# Nanobody against an Aggregatilinea response regulator

The target is a response regulator from Aggregatilinea, possibly one domain of it.

Target sequence: MLKVERMATILIIEDELVLQRTLRRLLELEGHIVIAADNGIHGVKAAQEHKPDLIFCDIRMPALDGYGTLARLQQSQATASIPFVFMTAKASRTDIEQGLSLGIDNYLTKPFEASELLTIVNDKLYPG

Starting nanobody: QVKLEESGGGLVQAGGSLRLSCAASGSIFRPWVVGWFRQAPGKEREFVADIDISKGPIYYADSVKGRFTIYRDNYKNTVYLQMNSLKPEDTAVYYCNAANIELFESYWGQGTQVTVSS

In silico complex, binder last:
């Protein structure tokens, strides 16, 4: 059975500009609408405004990090249920435990490849 | 490994034109995106334009759309940024970046200064 991937709105919260652009480029080539935010505060506002279907968020960001970003999104019914995936250069035991306590079971570990990203996108948008 | 060399920067009067070149050593064919970024004194680096070497779509920052044109010469392994109708706010160090969108690896050039006098 062929699975048909539908267009989705995906929010990328990433302060590293080249990675942000590369993620946007890849996801747009796959037919998605991409909203980008360069920090957690802008990311929360973007999620509230755009109600994306999926959020990728870097853990390490100045001011409001990925955990703080997720915590704020979980405070609102409108954004609490949006699938959320952390991006991290290294998933320490502490990072994994903290993510699990917030209900996050998927991490995207840098360096990663396009196929890994797109597999997660499909899994989060079309849970089976 | 990819090495990038920018050239073509300089001093130009407002309303003038410059063409930046980004010459690459090594393979930047599929699945690479080559782009230009700039950083003005005291400001954060910002996106200017990029081009997918194999798949074609070109993107521009709103601030440069209609004035700048990015294009490549397939035989010279070089990406160009034609900058027309230059404004003082275009003054910045311009950096070339080549990014592999399958492996999420990227490489920077050393930068080339563009100064637009009023």
């Amino acid at each position: 059975m062929l699975k048909v991937e539908r267009m989705a709105t995906i929010l990328i919260i990433e302060d590293e500009l080249v990675l942000q652009r590369t993620l946007r480029r890849l996801l747009e080539l796959e037919g998605h609408i991409v909203i980008a935010a360069d920090n957690g505060i802008h990311g929360v506002k973007a999620a509230q405004e755009h109600k994306p279907d999926l959020i990728f968020c870097d853990i390490r960001m100045p001011a409001l990090d990925g955990y703080g970003t997720l915590a704020r999104l979980q405070q609102s019914q409108a954004t609490a249920s949006i699938p959320f995936v952390f991006m991290t250069a290294k998933a320490s035991r502490t990072d994994i435990e903290q993510g699990l306590s917030l209900g996050i079971d998927n991490y995207l570990t840098k360096p990663f490849e396009a196929s890994e990203l797109l597999t997660i996108v499909n899994d989060k948008l079309y849970p089976g | 490994q990819v090495k990038l060399e920018e050239s073509g920067g300089g001093l130009v009067q407002a309303g003038g034109s410059l063409r930046l070149s980004c010459a690459a050593s090594g393979s930047i064919f599929r699945p690479w995106v080559v782009g230009w970024f700039r950083q003005a004194p005291g400001k954060e680096r910002e996106f200017v334009a990029d081009i997918d070497i194999s798949k074609g779509p070109i993107y521009y920052a709103d601030s440069v759309k209609g004035r700048f044109t990015i294009y490549r010469d397939n035989y010279k392994n070089t990406v160009y940024l034609q900058m027309n109708s230059l404004k003082p706010e275009d003054t910045a160090v311009y950096y070339c970046n080549a990014a592999n969108i399958e492996l999420f690896e990227s490489y920077w050039g050393q930068g080339t200064q563009v100064t637009v006098s009023s």

The structures here were computed, and every effect on binding is best taken as a reasonable guess by a structure prediction model, not as something measured.

## CDR3 and the loop around Phe112

The first variant carried two edits in CDR3 of the starting design: Phe104 to Ile and Ser106 to Ile (positions are counted straight along the chain). Phe104 was the most widely connected residue of the loop. In the model it lay against the target's Leu19, Thr22, Leu23 and Leu26 on a helix, and against Phe112, Glu113 and Ala114 where a loop runs into the next helix. Ser106, nearby, only brushed the target's Val18.

This variant was less likely to bind, by the model, so the starting design stayed the incumbent. Ile104 kept only Phe112 and Glu113, while Ile106 gained contact with Val18 and Leu19. A likely reason is that the smaller, non-aromatic Ile could not cover the area Phe had filled, and the gain at 106 did not make up for it. The two edits were not tested apart.

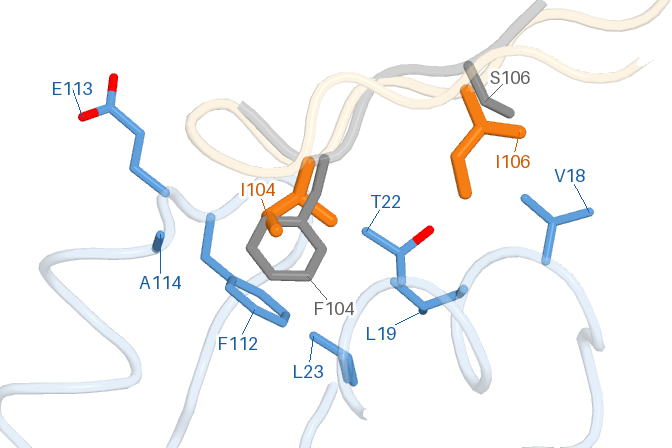
Close-up of Phe104 to Ile and Ser106 to Ile, old side chains gray, new ones orange, and the target's Val18, Leu19, Thr22, Leu23, Phe112, Glu113 and Ala114 blue. Each close-up shows one of several predicted models, with close polar atoms joined by dashes; the text goes by what most predictions agree on, which may be fewer bonds.

## CDR2 along Arg25 and Leu29

The next variant changed two CDR2 residues, Asp52 to Leu and Lys55 to Asn. Asp52 sat at the edge of the target helix, in slight contact with Arg25 and Leu29. Lys55 had no lasting contact with the target.

It scored above the incumbent and replaced it. Leu52 now rested against the target's Leu29, and Asn55, like the lysine before it, touched nothing steadily. The gain probably came from pairing one greasy side chain with another where an acid had made little use of the space, though the edits were made together and the share of each is unknown.

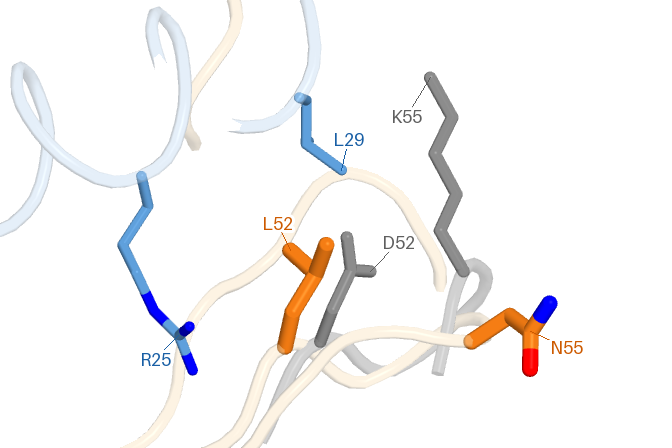
Close-up of Asp52 to Leu and Lys55 to Asn, with the target's Arg25 and Leu29.

On that new incumbent, a variant combined Tyr59 to Ile in CDR2 with Glu102 to Arg in CDR3. Tyr59 had light contact with the target's Arg21 and Arg25. Glu102 was bonded to the target's Ala114, backbone to backbone.

The model put this variant level with the incumbent, which was kept. Ile59 lay against Arg24 and Arg25, and Arg102 held the same backbone bond to Ala114. Around them, Pro31 gained contact with Leu29, and Val33 and Asp50 with Arg21, while Phe47 lost its contact with Arg21. The unchanged bond at 102 fits a simple idea: a pairing made by the backbone need not depend on which side chain is attached.

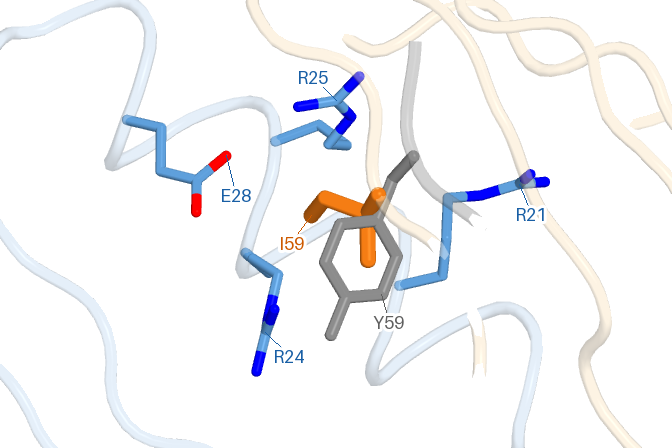
Close-up of Tyr59 to Ile, with the target's Arg21, Arg24, Arg25 and Glu28.

## Asp50 and the arginines of the helix

A single edit followed, Asp50 to Lys. Asp50, in CDR2, formed salt bridges with two arginines on the target helix, Arg21 and Arg25.

By the model, the variant was far less likely to bind, and the incumbent stood. No reliable placement of the binder came out, so there are no new contacts to read. Charge offers the plainest explanation: the edit took away the acid that paired with both arginines and set a positive lysine before them.

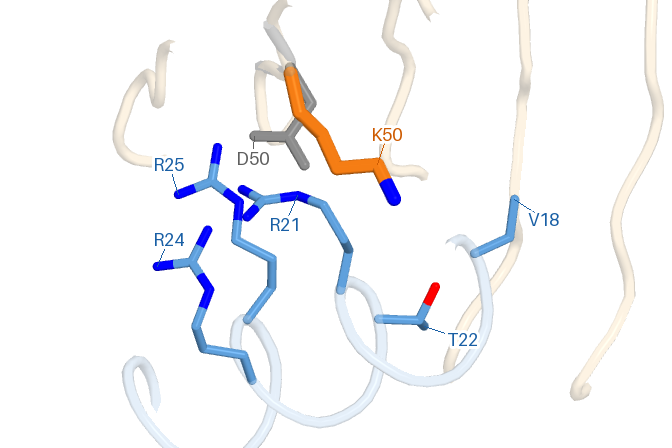
Close-up of Asp50 to Lys, the variant laid onto the earlier design's pose, with the target's Val18, Arg21, Thr22, Arg24 and Arg25.

Asp50 to Lys was then tried again, joined by Phe104 to Trp in CDR3. In the incumbent, Asp50 still bridged Arg21 and Arg25, and Phe104 touched the target's Leu19, Thr22, Leu23, Leu26, Phe112 and Ala114.

This variant also scored far below the incumbent, which did not change. Again the model gave no dependable pose. Since Lys50 had done the same alone, its clash of charge with the arginines may be enough to account for the result, and nothing can be concluded about Trp104.

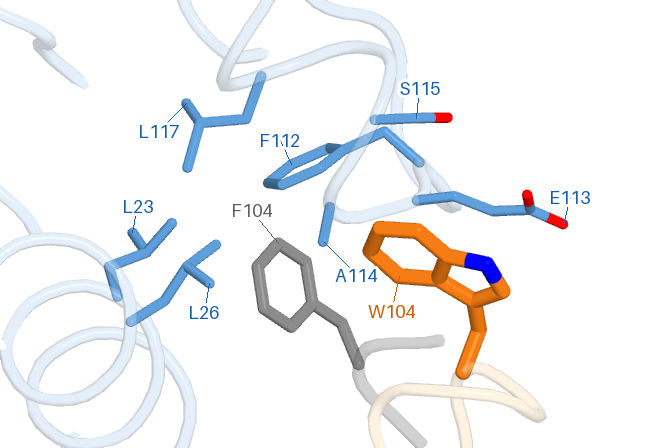
Close-up of Phe104 to Trp, the variant laid onto the earlier design's pose, with the target's Leu23, Leu26, Phe112, Glu113, Ala114, Ser115 and Leu117.

## The CDR3 stretch over Val18 and Thr22

Four edits came together in the next variant: Tyr59 to Phe in CDR2, and Ala99 to Leu, Asn100 to Ser and Ser106 to Tyr in CDR3. All four old residues touched the target only lightly: Tyr59 at Arg21 and Arg25, Ala99 at Val18 and Thr22, Asn100 at Thr22, and Ser106 at Val18.

The outcome was a large drop in the model's ranking, and the incumbent remained. No trustworthy pose was produced, so the contacts cannot say which edit mattered. One possibility is size, since Leu99 and Tyr106 were both much bulkier than the residues they replaced.

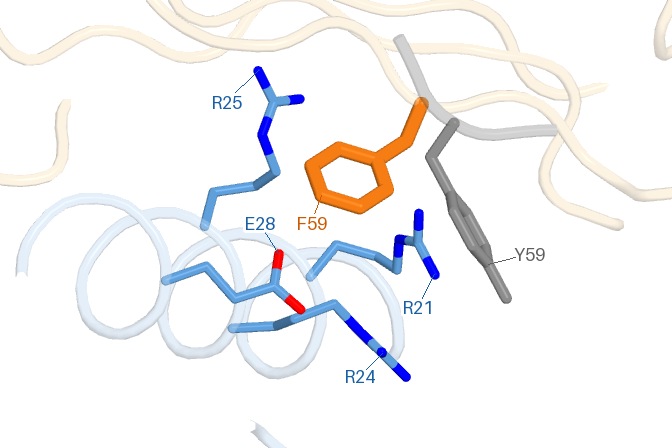
Close-up of Tyr59 to Phe, with the target's Arg21, Arg24, Arg25 and Glu28.

Another four-edit variant changed Ile58 to Val in CDR2, and Ala99 to Gly, Asn100 to Ala and Ile101 to Tyr in CDR3. Ile58 had no steady contact with the target. Ala99 grazed Val18 and Thr22, Asn100 grazed Thr22, and Ile101 lay firmly against Thr22.

It scored below the incumbent, which was retained. None of the four new residues held a steady contact, and the whole binder shifted. Trp32 moved onto Thr22, Val33 traded Arg25 for Arg21, and Asn97 gained a hydrogen bond to Arg21. In exchange, the backbone bonds from Pro57 to Arg25 and from Glu102 to Ala114 were lost. Perhaps the larger, polar-tipped Tyr101 did not fit where Ile101 had been, but the edits were not separated.

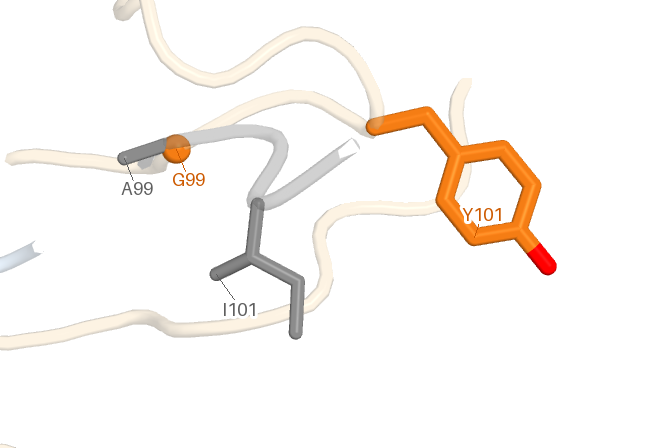
Close-up of Ile101 to Tyr and Ala99 to Gly, the old binder laid onto the new pose, with no target residue close enough to be drawn.

## CDR2 at Asp50 and Pro57

Position 50 came up once more, with Asp50 to Tyr alongside Asn100 to Ser in CDR3. Asp50 held its salt bridges to the target's Arg21 and Arg25, and Asn100 had slight contact with Thr22.

The model judged this variant far less likely to bind, and the incumbent was left in place. It, too, lacked a believable pose. Tyrosine is neutral and cannot replace an acid's charge pairing with two arginines, which may be the main cause, although Ser100 was present as well.

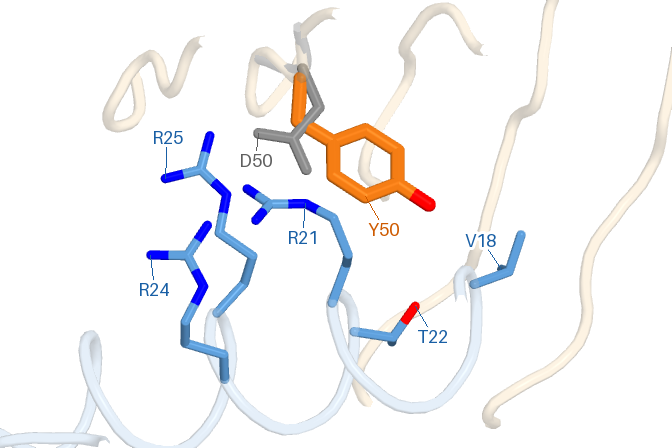
Close-up of Asp50 to Tyr, the variant laid onto the earlier design's pose, with the target's Val18, Arg21, Thr22, Arg24 and Arg25.

A lone edit then changed Pro57 to Asp, further along CDR2. Pro57 had met the target through its backbone, in a hydrogen bond to Arg25.

This variant was more likely to bind, by the model, and became the incumbent. Asp57 kept the backbone bond and added a salt bridge to Arg25. Asp50 and Leu52 also came to lie against Arg25, while Val33 shifted from Arg25 to Arg21. The new opposite charge beside Arg25 is the probable source of the gain, even though Asp57 also sat near the target's Glu28, which carries the same charge.

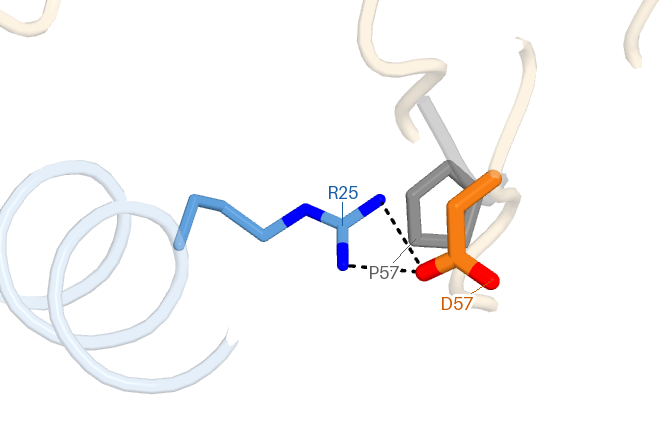
Close-up of Pro57 to Asp, with the target's Arg25.

## The three loops around Leu26 and Leu29

The following variant spread four edits over all three loops: Arg30 to Ser in CDR1, Ser54 to Ile in CDR2, and Ile101 to Leu and Leu103 to Thr in CDR3. Arg30 and Ser54 had no steady target contact. Ile101 lay against Thr22, and Leu103 against Glu113.

It scored above the incumbent and took its place. Ile54 now covered the target's Leu29, and Leu101 had moved from Thr22 to Leu26, with Ala99 taking up contact with Thr22. Thr103 kept only a slight touch on Phe112 and Glu113, and Ser30 remained free. Closer greasy contact with the two target leucines is the likeliest benefit, but no edit can be credited alone.

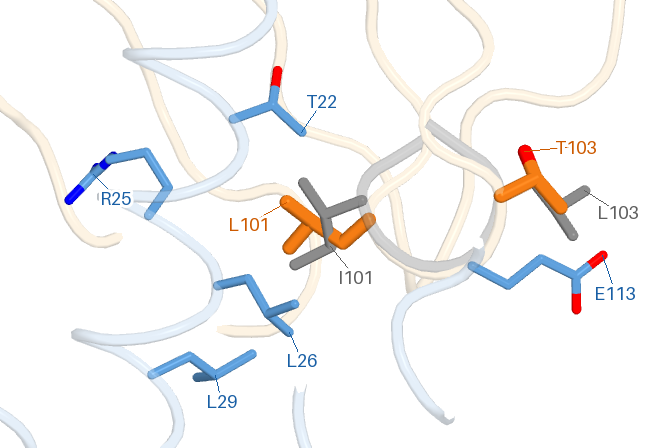
Close-up of Ile101 to Leu and Leu103 to Thr, with the target's Thr22, Arg25, Leu26, Leu29 and Glu113.

Tyr59 to Phe was next tried by itself. Tyr59 now lay against the target's Arg24.

The model saw no real difference, and the incumbent was kept. Phe59 made the same contact with Arg24. The tyrosine's hydroxyl, the only thing removed, seemingly contributed little here.

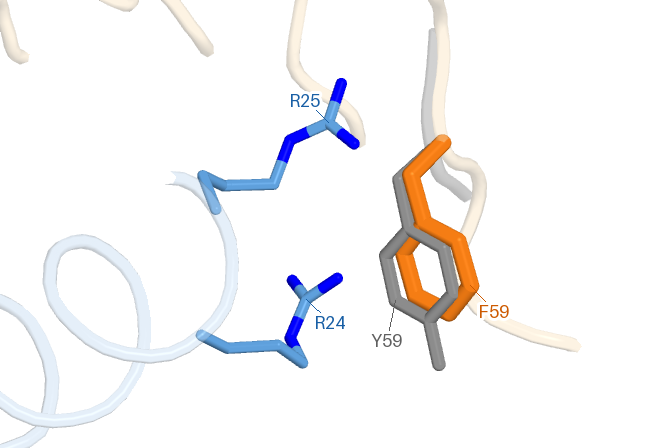
Close-up of Tyr59 to Phe, with the target's Arg24 and Arg25.

A pair of conservative edits followed, Val34 to Ile in CDR1 and Glu102 to Asp in CDR3. Val34 had no steady contact with the target, and Glu102 still had its backbone pairing with Ala114.

This variant ranked about even with the incumbent, which stayed. Ile34 remained out of contact, and Asp102 preserved the pairing. With the backbone doing the work at 102, a shorter acid probably changed little.

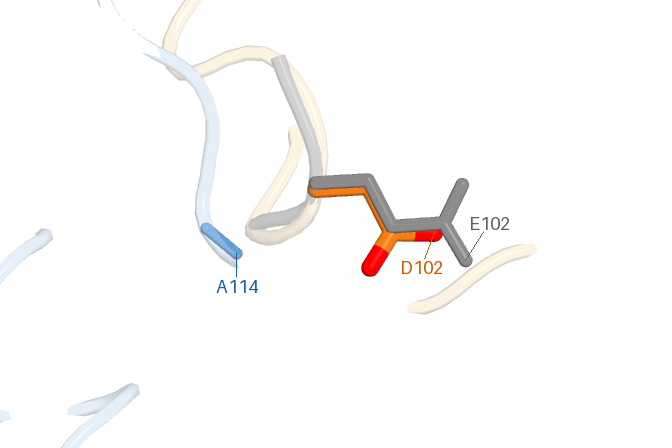
Close-up of Glu102 to Asp, with the target's Ala114.

Next came Val33 to Ala in CDR1 with Leu52 to Phe in CDR2. Val33 lay against the target's Arg21, and Leu52 against Arg25.

The variant scored below the incumbent, so nothing was carried forward. Ala33 reached no steady partner, and Phe52 turned up against Leu29 instead of Arg25. Tyr59 gained Arg25, but Asp50 no longer lay against that arginine, Ile54 lost Leu29, and Asp57 lost its backbone bond to Arg25. The larger Phe52 may have crowded Ile54 away from Leu29, though the part played by Ala33 is not known.

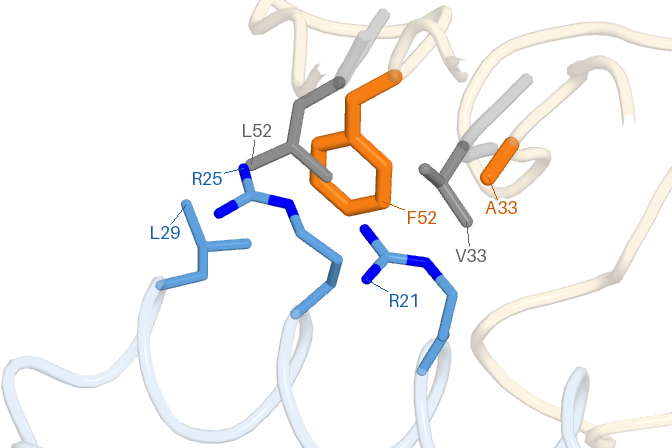
Close-up of Leu52 to Phe and Val33 to Ala, with the target's Arg21, Arg25 and Leu29.

## CDR2 and CDR3 across the helix

Four edits were then combined: Asp57 to Asn in CDR2, and Asn97 to Thr, Leu101 to Trp and Phe104 to Leu in CDR3. Asp57 bound Arg25 through its backbone and a salt bridge. Asn97 touched Val18 and was hydrogen-bonded to Arg21, Leu101 lay on Leu26, and Phe104 spanned Thr22, Leu23, Leu26, Phe112, Glu113 and Ala114.

By the model, it was far less likely to bind than the incumbent, which held. Asn57 kept the backbone bond but had a hydrogen bond in place of the salt bridge. Thr97 kept only Val18, and Leu104 only Phe112 and Ala114. Trp101 did reach Arg25, Leu26 and Leu29, and Ser106 and Trp108 gained hydrogen bonds to Glu16, with Ser106 also meeting Val18. Meanwhile Val33 lost Arg21, Leu52 lost Arg25 and Ile54 lost Leu29. New contacts evidently did not offset the losses, among which the missing charge at 57 is a plausible but unproven factor.

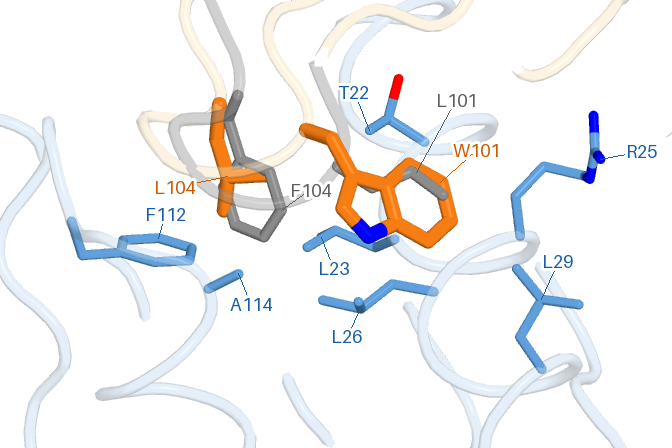
Close-up of Phe104 to Leu and Leu101 to Trp, with the target's Thr22, Leu23, Arg25, Leu26, Leu29, Phe112 and Ala114.

One more variant paired Leu52 to Trp in CDR2 with Ser106 to Met in CDR3. Leu52 rested on Arg25, and Ser106 had faint contact with Val18.

It scored far below the incumbent. Trp52 covered both Arg25 and Leu29, and Met106 met Val18 and Leu19, yet Val33 lost Arg21, and Asp50 lost both its salt bridge to Arg21 and its contact with Arg25. Bulky Trp52 may have disturbed the neighboring acid, but the edits were not isolated.

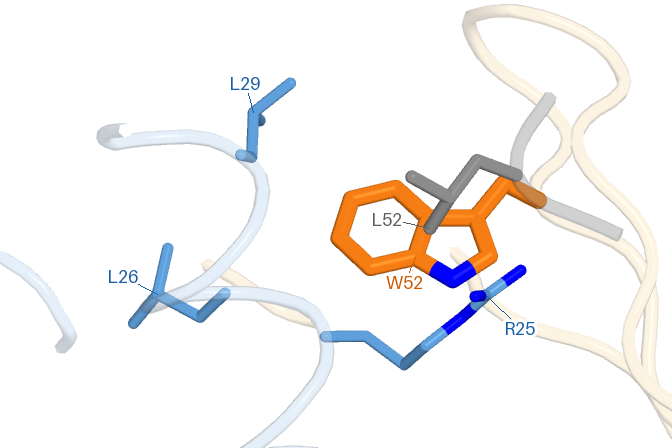
Close-up of Leu52 to Trp, with the target's Arg25, Leu26 and Leu29.

## The best design

The incumbent at the end was the variant that had brought in Ser30, Ile54, Leu101 and Thr103, on top of Leu52, Asn55 and Asp57. The model ranked it far above the starting nanobody, with a confident predicted interface.

Final nanobody: QVKLEESGGGLVQAGGSLRLSCAASGSIFSPWVVGWFRQAPGKEREFVADILIINGDIYYADSVKGRFTIYRDNYKNTVYLQMNSLKPEDTAVYYCNAANLETFESYWGQGTQVTVSS

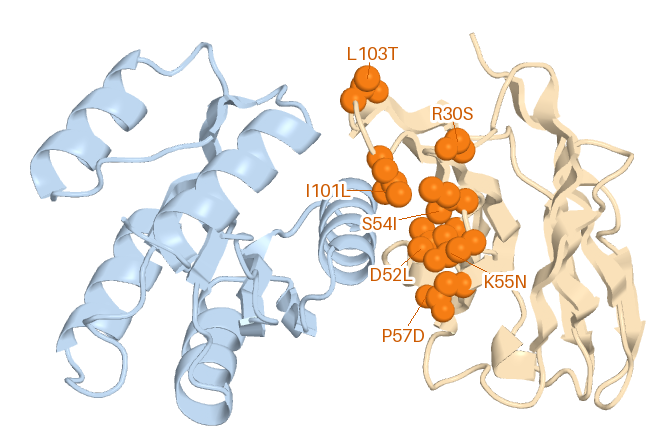
The whole final complex, target pale blue and binder pale orange, with the side chains that differ from the start as orange spheres.

## What this target wants from a binder

The predictions favored acids facing the helix arginines. Asp50 was the clearest case: lysine alone was far worse, and tyrosine fared no better in company. Asp57 helped on its own by pairing with Arg25.

Beside those acids, they favored mid-sized greasy side chains: Leu52, Ile54 near Leu29, and Leu101 on Leu26. All three arrived in groups, so their separate worth is uncertain. Phe and Trp at 52, and Tyr and Trp at 101, appeared only in variants that lost.

Phe104 looked best left alone, as Ile, Leu and Trp all came with losses, though never by themselves. The same caution covers larger residues at 106. Position 59 accepted Phe freely, and 102 seemed tolerant because its backbone made the bond to Ala114. Above all, the predictions advise against positive charge opposite Arg21 and Arg25, and against trading established contacts for sheer bulk.